The surface this binder covers is a patch of β-sheet on the ubiquitin-like domain of rat Elongin-B, together with the end of a neighboring helix. The binder is a nanobody, and it reaches the patch through its CDR2 and CDR3 loops. Every structure and outcome here is computed, and none comes from an experiment.

The target sequence: MDVFLMIRRHKTTIFTDAKESSTVFELKRIVEGILKRPPEEQRLYKDDQLLDDGKTLGECGFTSQTARPQAPATVGLAF

The starting nanobody: EVQLLESGGGEVQPGGSLRLSCAASGFTVSSYAMSWYRQAPGKQREWVSTILSSGGTKYAESVKGRFTISRDNAKNTLYLQMSSLRAEDTAVYYCARSEYGNVVLVDGEGMVWGQGTLVTVKP

Co-folded model of the target and the binder:
Amino acid sequence: MDVFLMIRRHKTTIFTDAKESSTVFELKRIVEGILKRPPEEQRLYKDDQLLDDGKTLGECGFTSQTARPQAPATVGLAF
Amino acid sequence: EVQLLESGGGEVQPGGSLRLSCAASGFTVSSYAMSWYRQAPGKQREWVSTILSSGGTKYAESVKGRFTISRDNAKNTLYLQMSSLRAEDTAVYYCARSEYGNVVLVDGEGMVWGQGTLVTVKP
């Protein structure tokens, strides 16, 4: 199941999809490839909730029903 | 060799419609995030729309509801259907493929660009 995400930090926006079964850590690896910051320097958020590296995106509430192709869910990013 | 060849630009009256095409070679369009950008005279290049390999789409607010990004995987071609065109839509339109694969950095960093096709909306 695919989830569609906008990862946002300040003026930076990354648009991508991922498997609902992939982990927060795997999403941090995608961010690392683009912004060149390792996962340990990244904090990812759903709303104001810090996301744990070992949880799946589905466990964090990003599902194919809530993170849809034409209505991507927002993931906050901080360093 | 990766190539992107845009076509379909031209002159159109306000309120008119135009479909831009981007024929791709050297890669499969459905495997990458594909985007359209535009650059009006004297302005910075601006993001217009993206389609992800999964079919997810996103639009700049200025074109939402008027433009539709799509692709034809059999023809390996990206499209931009533009309708309700306005004078402010006049620009050179660029097809772009993300070098990051199925991920787009919206500011346009890390893109392979086409040569562009000019769209002129008469005042």

Residues are numbered sequentially along each chain, without an antibody numbering scheme. Each design mutates the incumbent, meaning the best nanobody so far.

Might Gly56Trp, Asn102Leu and Val104Leu together be expected to make a poorer binder? In CDR2, Gly56 grazes target Phe4, Phe15 and Pro69. In CDR3, Asn102 hydrogen-bonds to target Thr16 and Asp17, and Val104 pairs its backbone with that of target Phe15. Yes, poorer binding is expected. No reliable pose emerges, so the cause stays open.

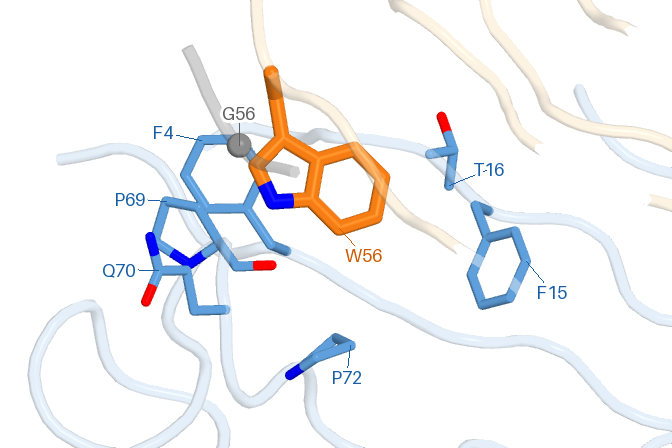
Gly56Trp is shown near target Phe4, Phe15 and Pro69, with the old residue in gray, the new one in orange and the target's residues in blue. Dashes in these pictures mark polar contacts in a single prediction; the text counts only contacts that most of the models share.

Does Asn102Tyr alone improve binding, or is it a liability? The asparagine bonds to target Asp17 and, through its backbone, to Thr16. The mutation is a predicted liability. The tyrosine's placement is uncertain, but a bulky ring may suit this polar spot less well than a small amide.

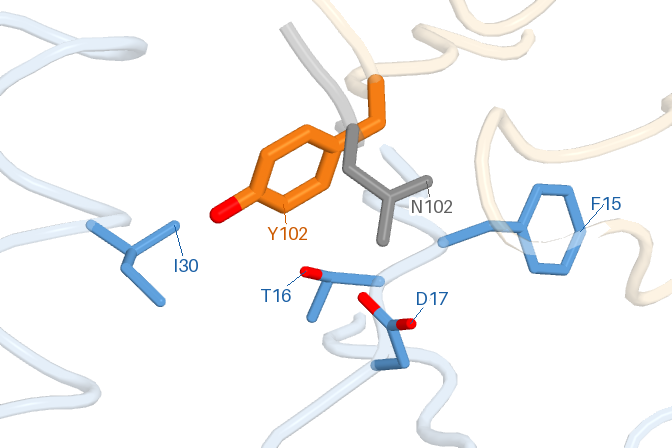
Asn102Tyr appears beside target Thr16 and Asp17.

Could Ser54Ile, Tyr100Arg and Val103Thr weaken the interaction? Ser54 touches target Phe4 and bonds to Asp17, Tyr100 leans on target Ile34, and Val103 nestles against target Thr16, Ile30 and Ile34. Yes, the modelled interaction weakens. Without a dependable structure, one can only suggest that more polar side chains suit the greasy helix poorly.

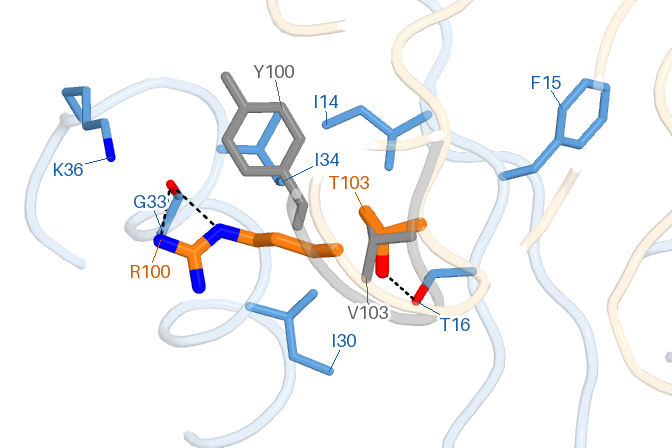
Val103Thr and Tyr100Arg are drawn with target Thr16, Ile30 and Ile34.

Is binding lost with Leu52Phe and Ser54Thr? Leu52 lies across target Phe4, Phe15, Thr16 and Asp17, and its CDR2 neighbor Ser54 shares Phe4 and Asp17. Yes, predicted binding declines. The complex cannot be modelled with confidence, though a rigid ring may fit the sheet less neatly than leucine.

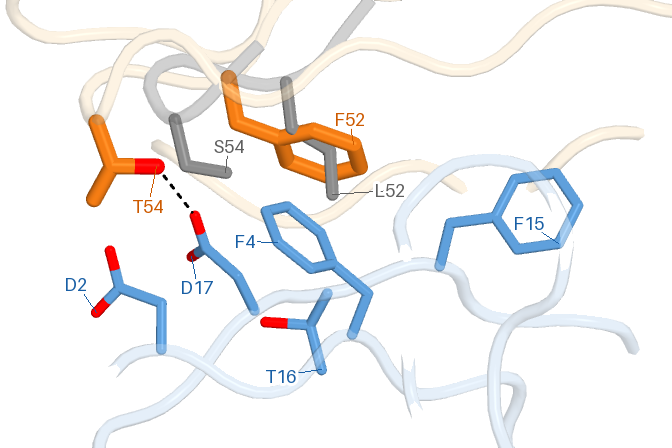
Leu52Phe and Ser54Thr are shown with target Phe4, Phe15 and Asp17.

True or false: Thr50Arg, Ser54Thr and Asn102Asp would boost affinity? Thr50 rests on target Phe15, while Ser54 and Asn102 both bond to target Asp17. False; computed affinity goes down. The geometry is unresolved, but a new negative charge near target Asp17 is one plausible problem.

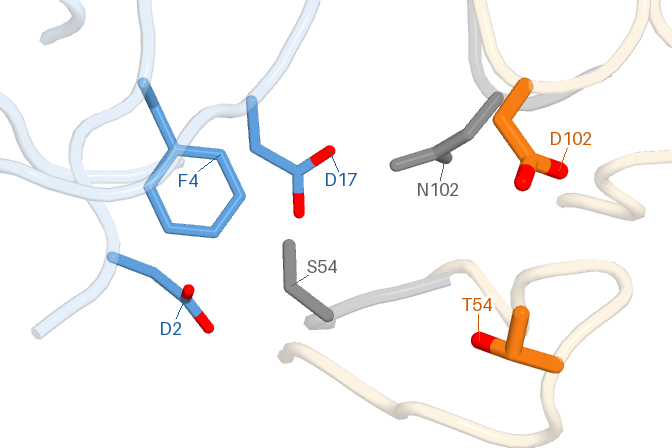
Asn102Asp and Ser54Thr appear with target Asp2, Phe4 and Asp17.

Might the Leu105Tyr design be expected to bind more poorly? Leu105, in CDR3, makes a hydrophobic contact with Ile34 of the target helix. Yes, it should bind less well. No trustworthy pose shows why, although a broad, stiff ring may be awkward here.

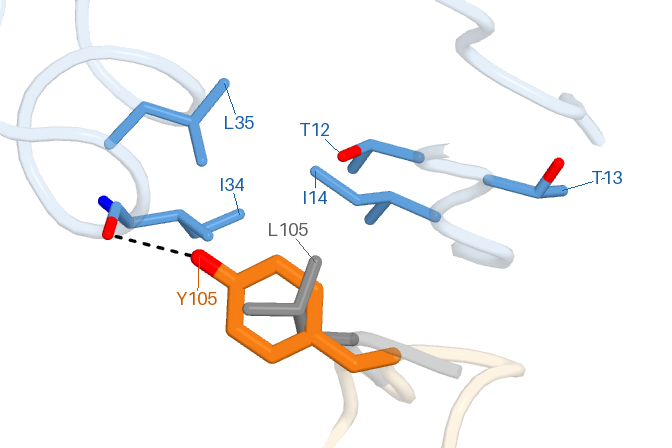
Leu105Tyr is drawn near target Thr12, Ile34 and Leu35.

Is Tyr100Thr an improvement or a liability? Tyr100 also lies against target Ile34. It's a liability in the prediction, and the starting nanobody remains the incumbent. The new arrangement is unclear, but threonine may be too short to cover the helix as tyrosine does.

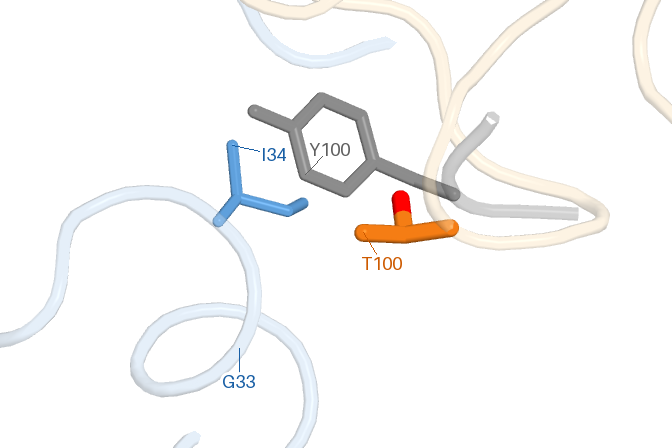
Tyr100Thr is shown beside target Gly33 and Ile34.

Could Ser54Gly with Val106Leu weaken the interaction? Ser54 contacts target Phe4 and Asp17, while Val106 rests on target Thr13 and pairs with its backbone. Unlikely; the pair is predicted to strengthen it greatly, and this design becomes the incumbent. Gly54 gives up the Asp17 hydrogen bond and only skims the target. Leu106 keeps valine's contacts, and binder Val104 now settles against target Phe15. The longer leucine may seat CDR3 better along the strand, but neither mutation is tested alone.

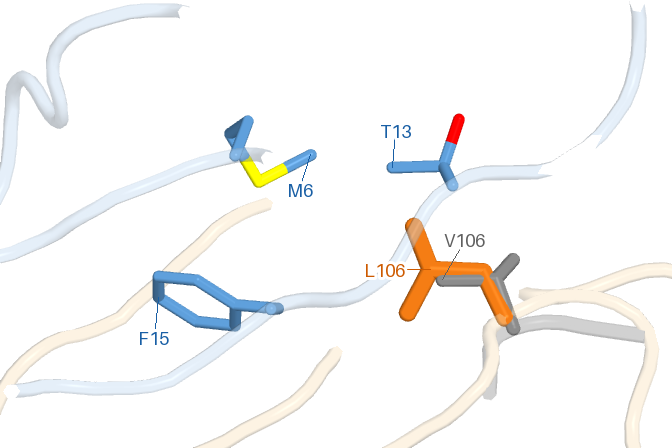
Val106Leu appears with target Met6, Thr13 and Phe15.

Is binding lost with Thr50Ile, Ser53Gly and Val104Leu? Thr50 and Val104 both press on target Phe15, and Ser53 brushes target Asp17. Yes, predicted binding falls sharply. Ile50 and Gly53 keep their predecessors' contacts, while Leu104 holds the backbone bond but loses the packing against Phe15. That loss may contribute, since β-branched valine is well suited to strand pairing.

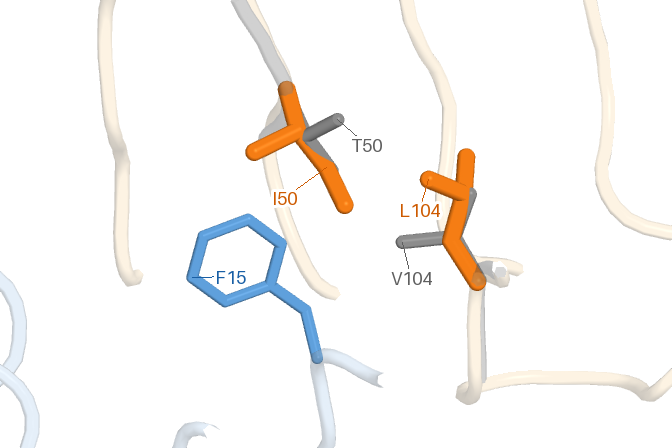
Val104Leu and Thr50Ile are drawn with target Phe15.

Does combining Leu52Trp with Gly54Tyr enhance binding? Leu52 spans the target sheet from Phe4 to Asp17, residues that Gly54 scarcely reaches. No, computed binding is greatly reduced. No convincing pose is found, perhaps because these large rings crowd CDR2 off the sheet.

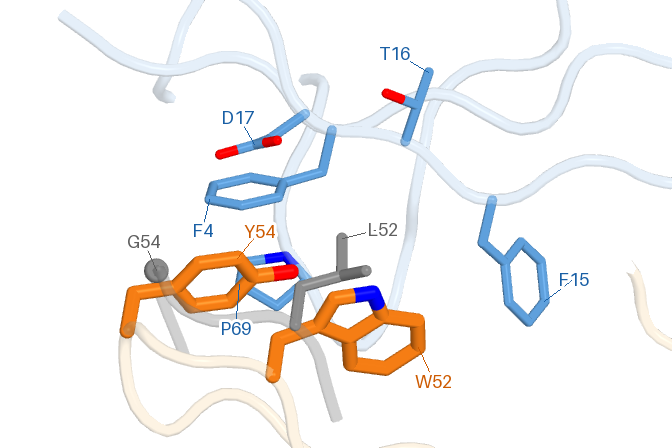
Leu52Trp and Gly54Tyr are shown with target Phe4, Phe15 and Asp17.

True or false: Leu52Ile, Lys58Asn and Leu105Asp would raise affinity? Leu52 covers the sheet around target Phe15, Lys58 lies along target Met6, Phe15 and Pro72, and Leu105 meets target Ile34. False; predicted affinity drops steeply. The structure is too uncertain to assign blame, though a short, charged aspartate looks a poor partner for Ile34.

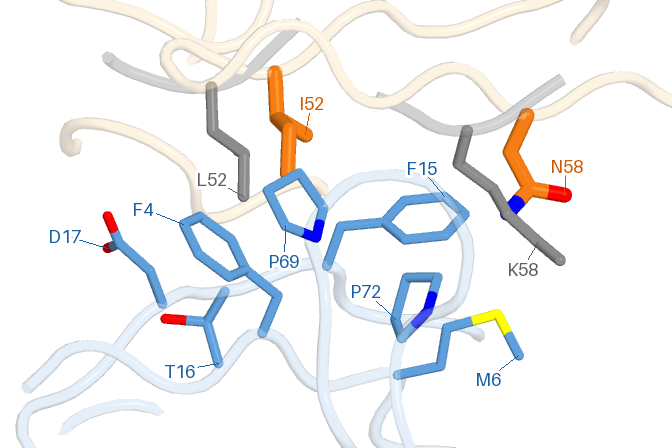
Leu52Ile and Lys58Asn appear with target Phe4, Met6, Phe15 and Pro72.

Might Asn102Ser with Leu105Val be expected to bind more poorly? Asn102 bonds to target Thr16 and Asp17, and Leu105 touches target Ile34. Yes, weaker binding is expected. Serine and valine preserve those same interactions, so the contacts don't explain the decline.

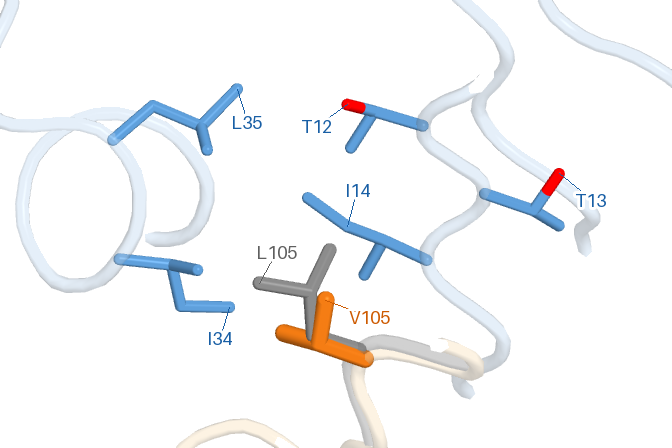
Leu105Val is drawn near target Thr12, Ile34 and Leu35.

Does Leu105Lys improve binding, or is it a liability? The leucine's packing partner is again target Ile34. It improves predicted binding, and Lys105 joins the incumbent. The lysine keeps Ile34 and also reaches target Thr12 and Leu35. Its long, flexible hydrocarbon stem probably bridges strand and helix in a way that shorter or stiffer side chains cannot, while its charged tip can stay in water.

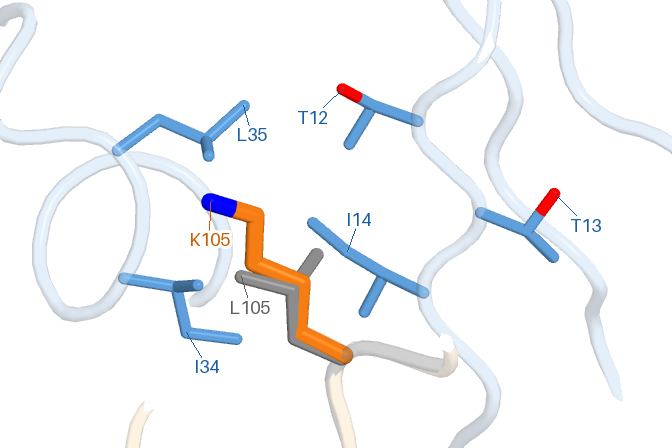
Leu105Lys is shown with target Thr12, Ile34 and Leu35.

Could Gly54Ser, Lys58Asn and Val103Ala weaken the interaction? Gly54 skims target Phe4 and Asp17, Lys58 contacts target Met6, Phe15 and Pro72, and Val103 meets target Thr16, Ile30 and Ile34. Unlikely; they are expected to strengthen it, and all three are carried forward.

Ser54 restores the hydrogen bond to target Asp17. Asn58 stays on target Phe15 and bonds to the backbone of Pro69, whereas Ala103 makes only glancing contact. Elsewhere, binder Tyr59 gains target Gln70 and Leu106 gains target Met6, while binder Thr57 loses its backbone bond to Pro69. The new contacts may outweigh the lost ones, but no single mutation can take the credit.

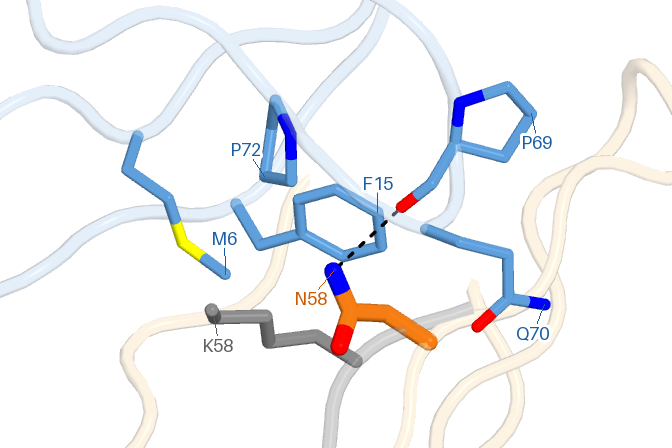
Lys58Asn appears with target Phe15, Pro69 and Gln70.

Is binding lost with Ala103Phe and Lys105Met? Ala103 lightly brushes target Ile14 through Thr16 and Ile34, and Lys105 now rests on target Ile34 and Leu35. Yes, modelled binding declines. Phe103 packs against target Thr16, Ile30 and Ile34, and Met105 keeps lysine's partners, so the contacts offer no clear reason.

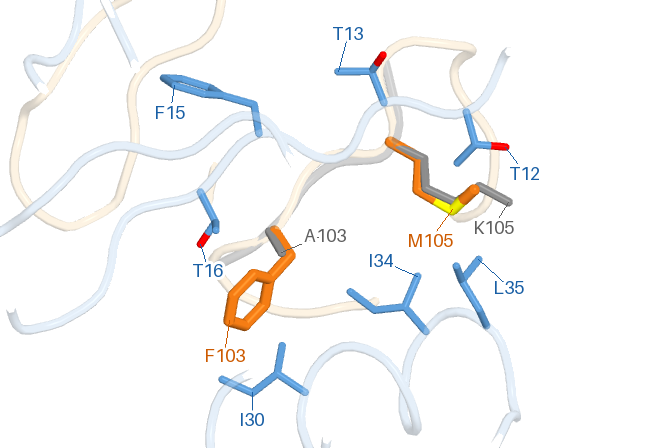
Lys105Met and Ala103Phe are drawn with target Thr16, Ile30, Ile34 and Leu35.

Does the design with Leu52His and Leu106Val enhance binding? Leu52 touches target Phe4 and Phe15 through Asp17, while Leu106 contacts target Met6 and Thr13. No, it reduces predicted binding by a wide margin. His52 misses Asp17, and Val106 trades Met6 for Phe15. Binder Trp47 gains target Phe15 as Thr50 loses it, and Asn102 loses its backbone bond to target Thr16. Such scattered changes suggest that the whole interface shifts.

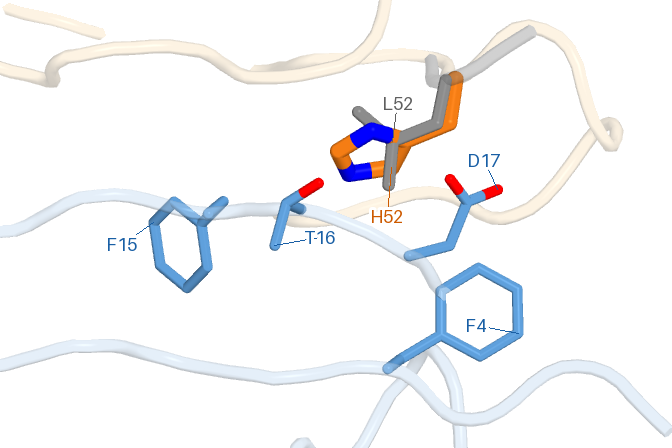
Leu52His is shown with target Phe4, Phe15, Thr16 and Asp17.

True or false: Thr50Tyr with Leu52Phe would boost affinity? Both original residues sit on target Phe15, with Leu52 also reaching Phe4, Thr16 and Asp17. False; computed affinity goes far down. Both rings touch Phe15, but Phe52 misses Asp17, and binder Asn102 again loses its bond to target Thr16. Binder Asn58 shifts its packing from target Phe15 to Gln70, Tyr59 loses Gln70, and Leu106 gains Phe15. The added bulk probably pushes the loops out of position.

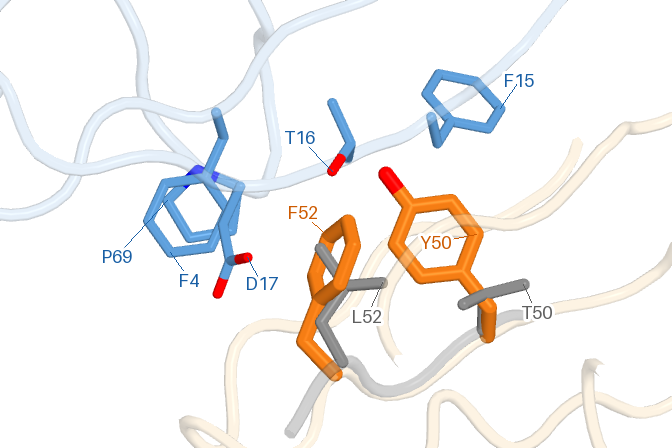
Leu52Phe and Thr50Tyr appear with target Phe4, Phe15 and Asp17.

Might Leu52Asp, Tyr100Phe and Val104Leu be expected to give poorer binding? Leu52 covers the sheet beside target Asp17, Tyr100 leans on target Ile34, and Val104 pairs with the backbone of target Phe15. Yes, far poorer binding is expected. There is no reliable structure to inspect, but a carboxylate between the target's aromatic rings and Asp17 is a reasonable suspect.

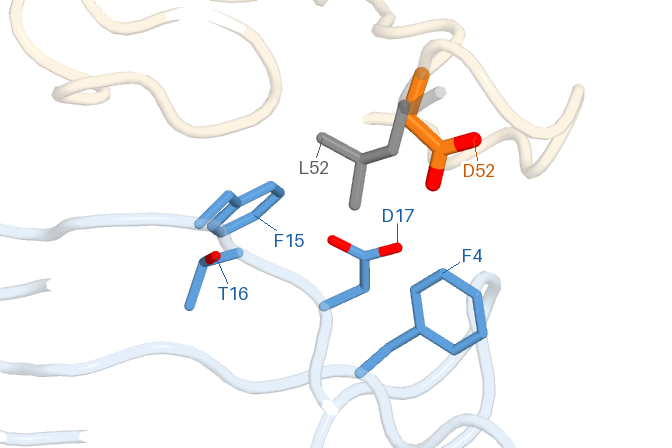
Leu52Asp is drawn with target Phe4, Phe15, Thr16 and Asp17.

The best design overall carries Lys58Asn, Val103Ala, Leu105Lys and Val106Leu, with position 54 back at its original serine. It has a confidently modelled interface and is predicted to bind far better than the start.

Its sequence: EVQLLESGGGEVQPGGSLRLSCAASGFTVSSYAMSWYRQAPGKQREWVSTILSSGGTNYAESVKGRFTISRDNAKNTLYLQMSSLRAEDTAVYYCARSEYGNAVKLDGEGMVWGQGTLVTVKP

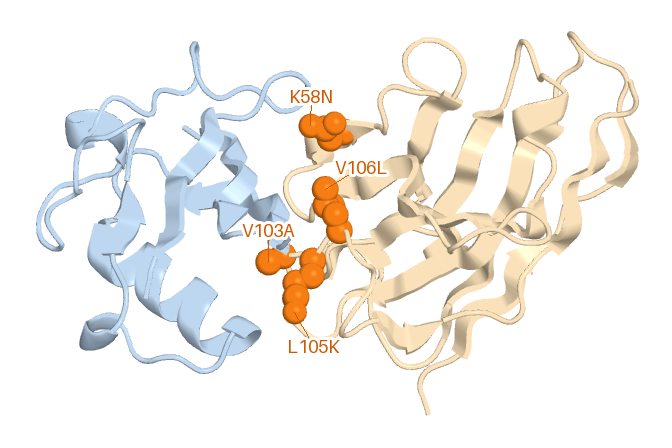
The whole final complex shows the target in pale blue and the binder in pale orange, with side chains that differ from the start as orange spheres.

For this target, the predictions favor a CDR3 that runs alongside the exposed strand, with binder Val104 and Leu106 pairing backbone to backbone with target Phe15 and Thr13. At the helix, they favor Tyr100 against target Ile34 and a long, flexible Lys105 reaching target Ile34 and Leu35. Single mutations support both of those choices, as well as asparagine over tyrosine at binder position 102, which bonds to target Thr16 and Asp17.

In CDR2, they favor modest side chains around target Phe15: Thr50, a hydrophobic Leu52, and an Asn58 that also bonds to the target's Pro69 backbone. Position 54 does best with serine or glycine, and CDR3 position 103 can be as small as alanine. These preferences come from combined mutations, so they are less certain.

The predictions argue against adding aromatic bulk to CDR2, putting tyrosine at binder position 105, or placing acidic groups beside target Asp17 or Ile34. Above all, they favor keeping Leu52 and Val104: although neither is mutated alone, every design that replaces either one is predicted to bind worse.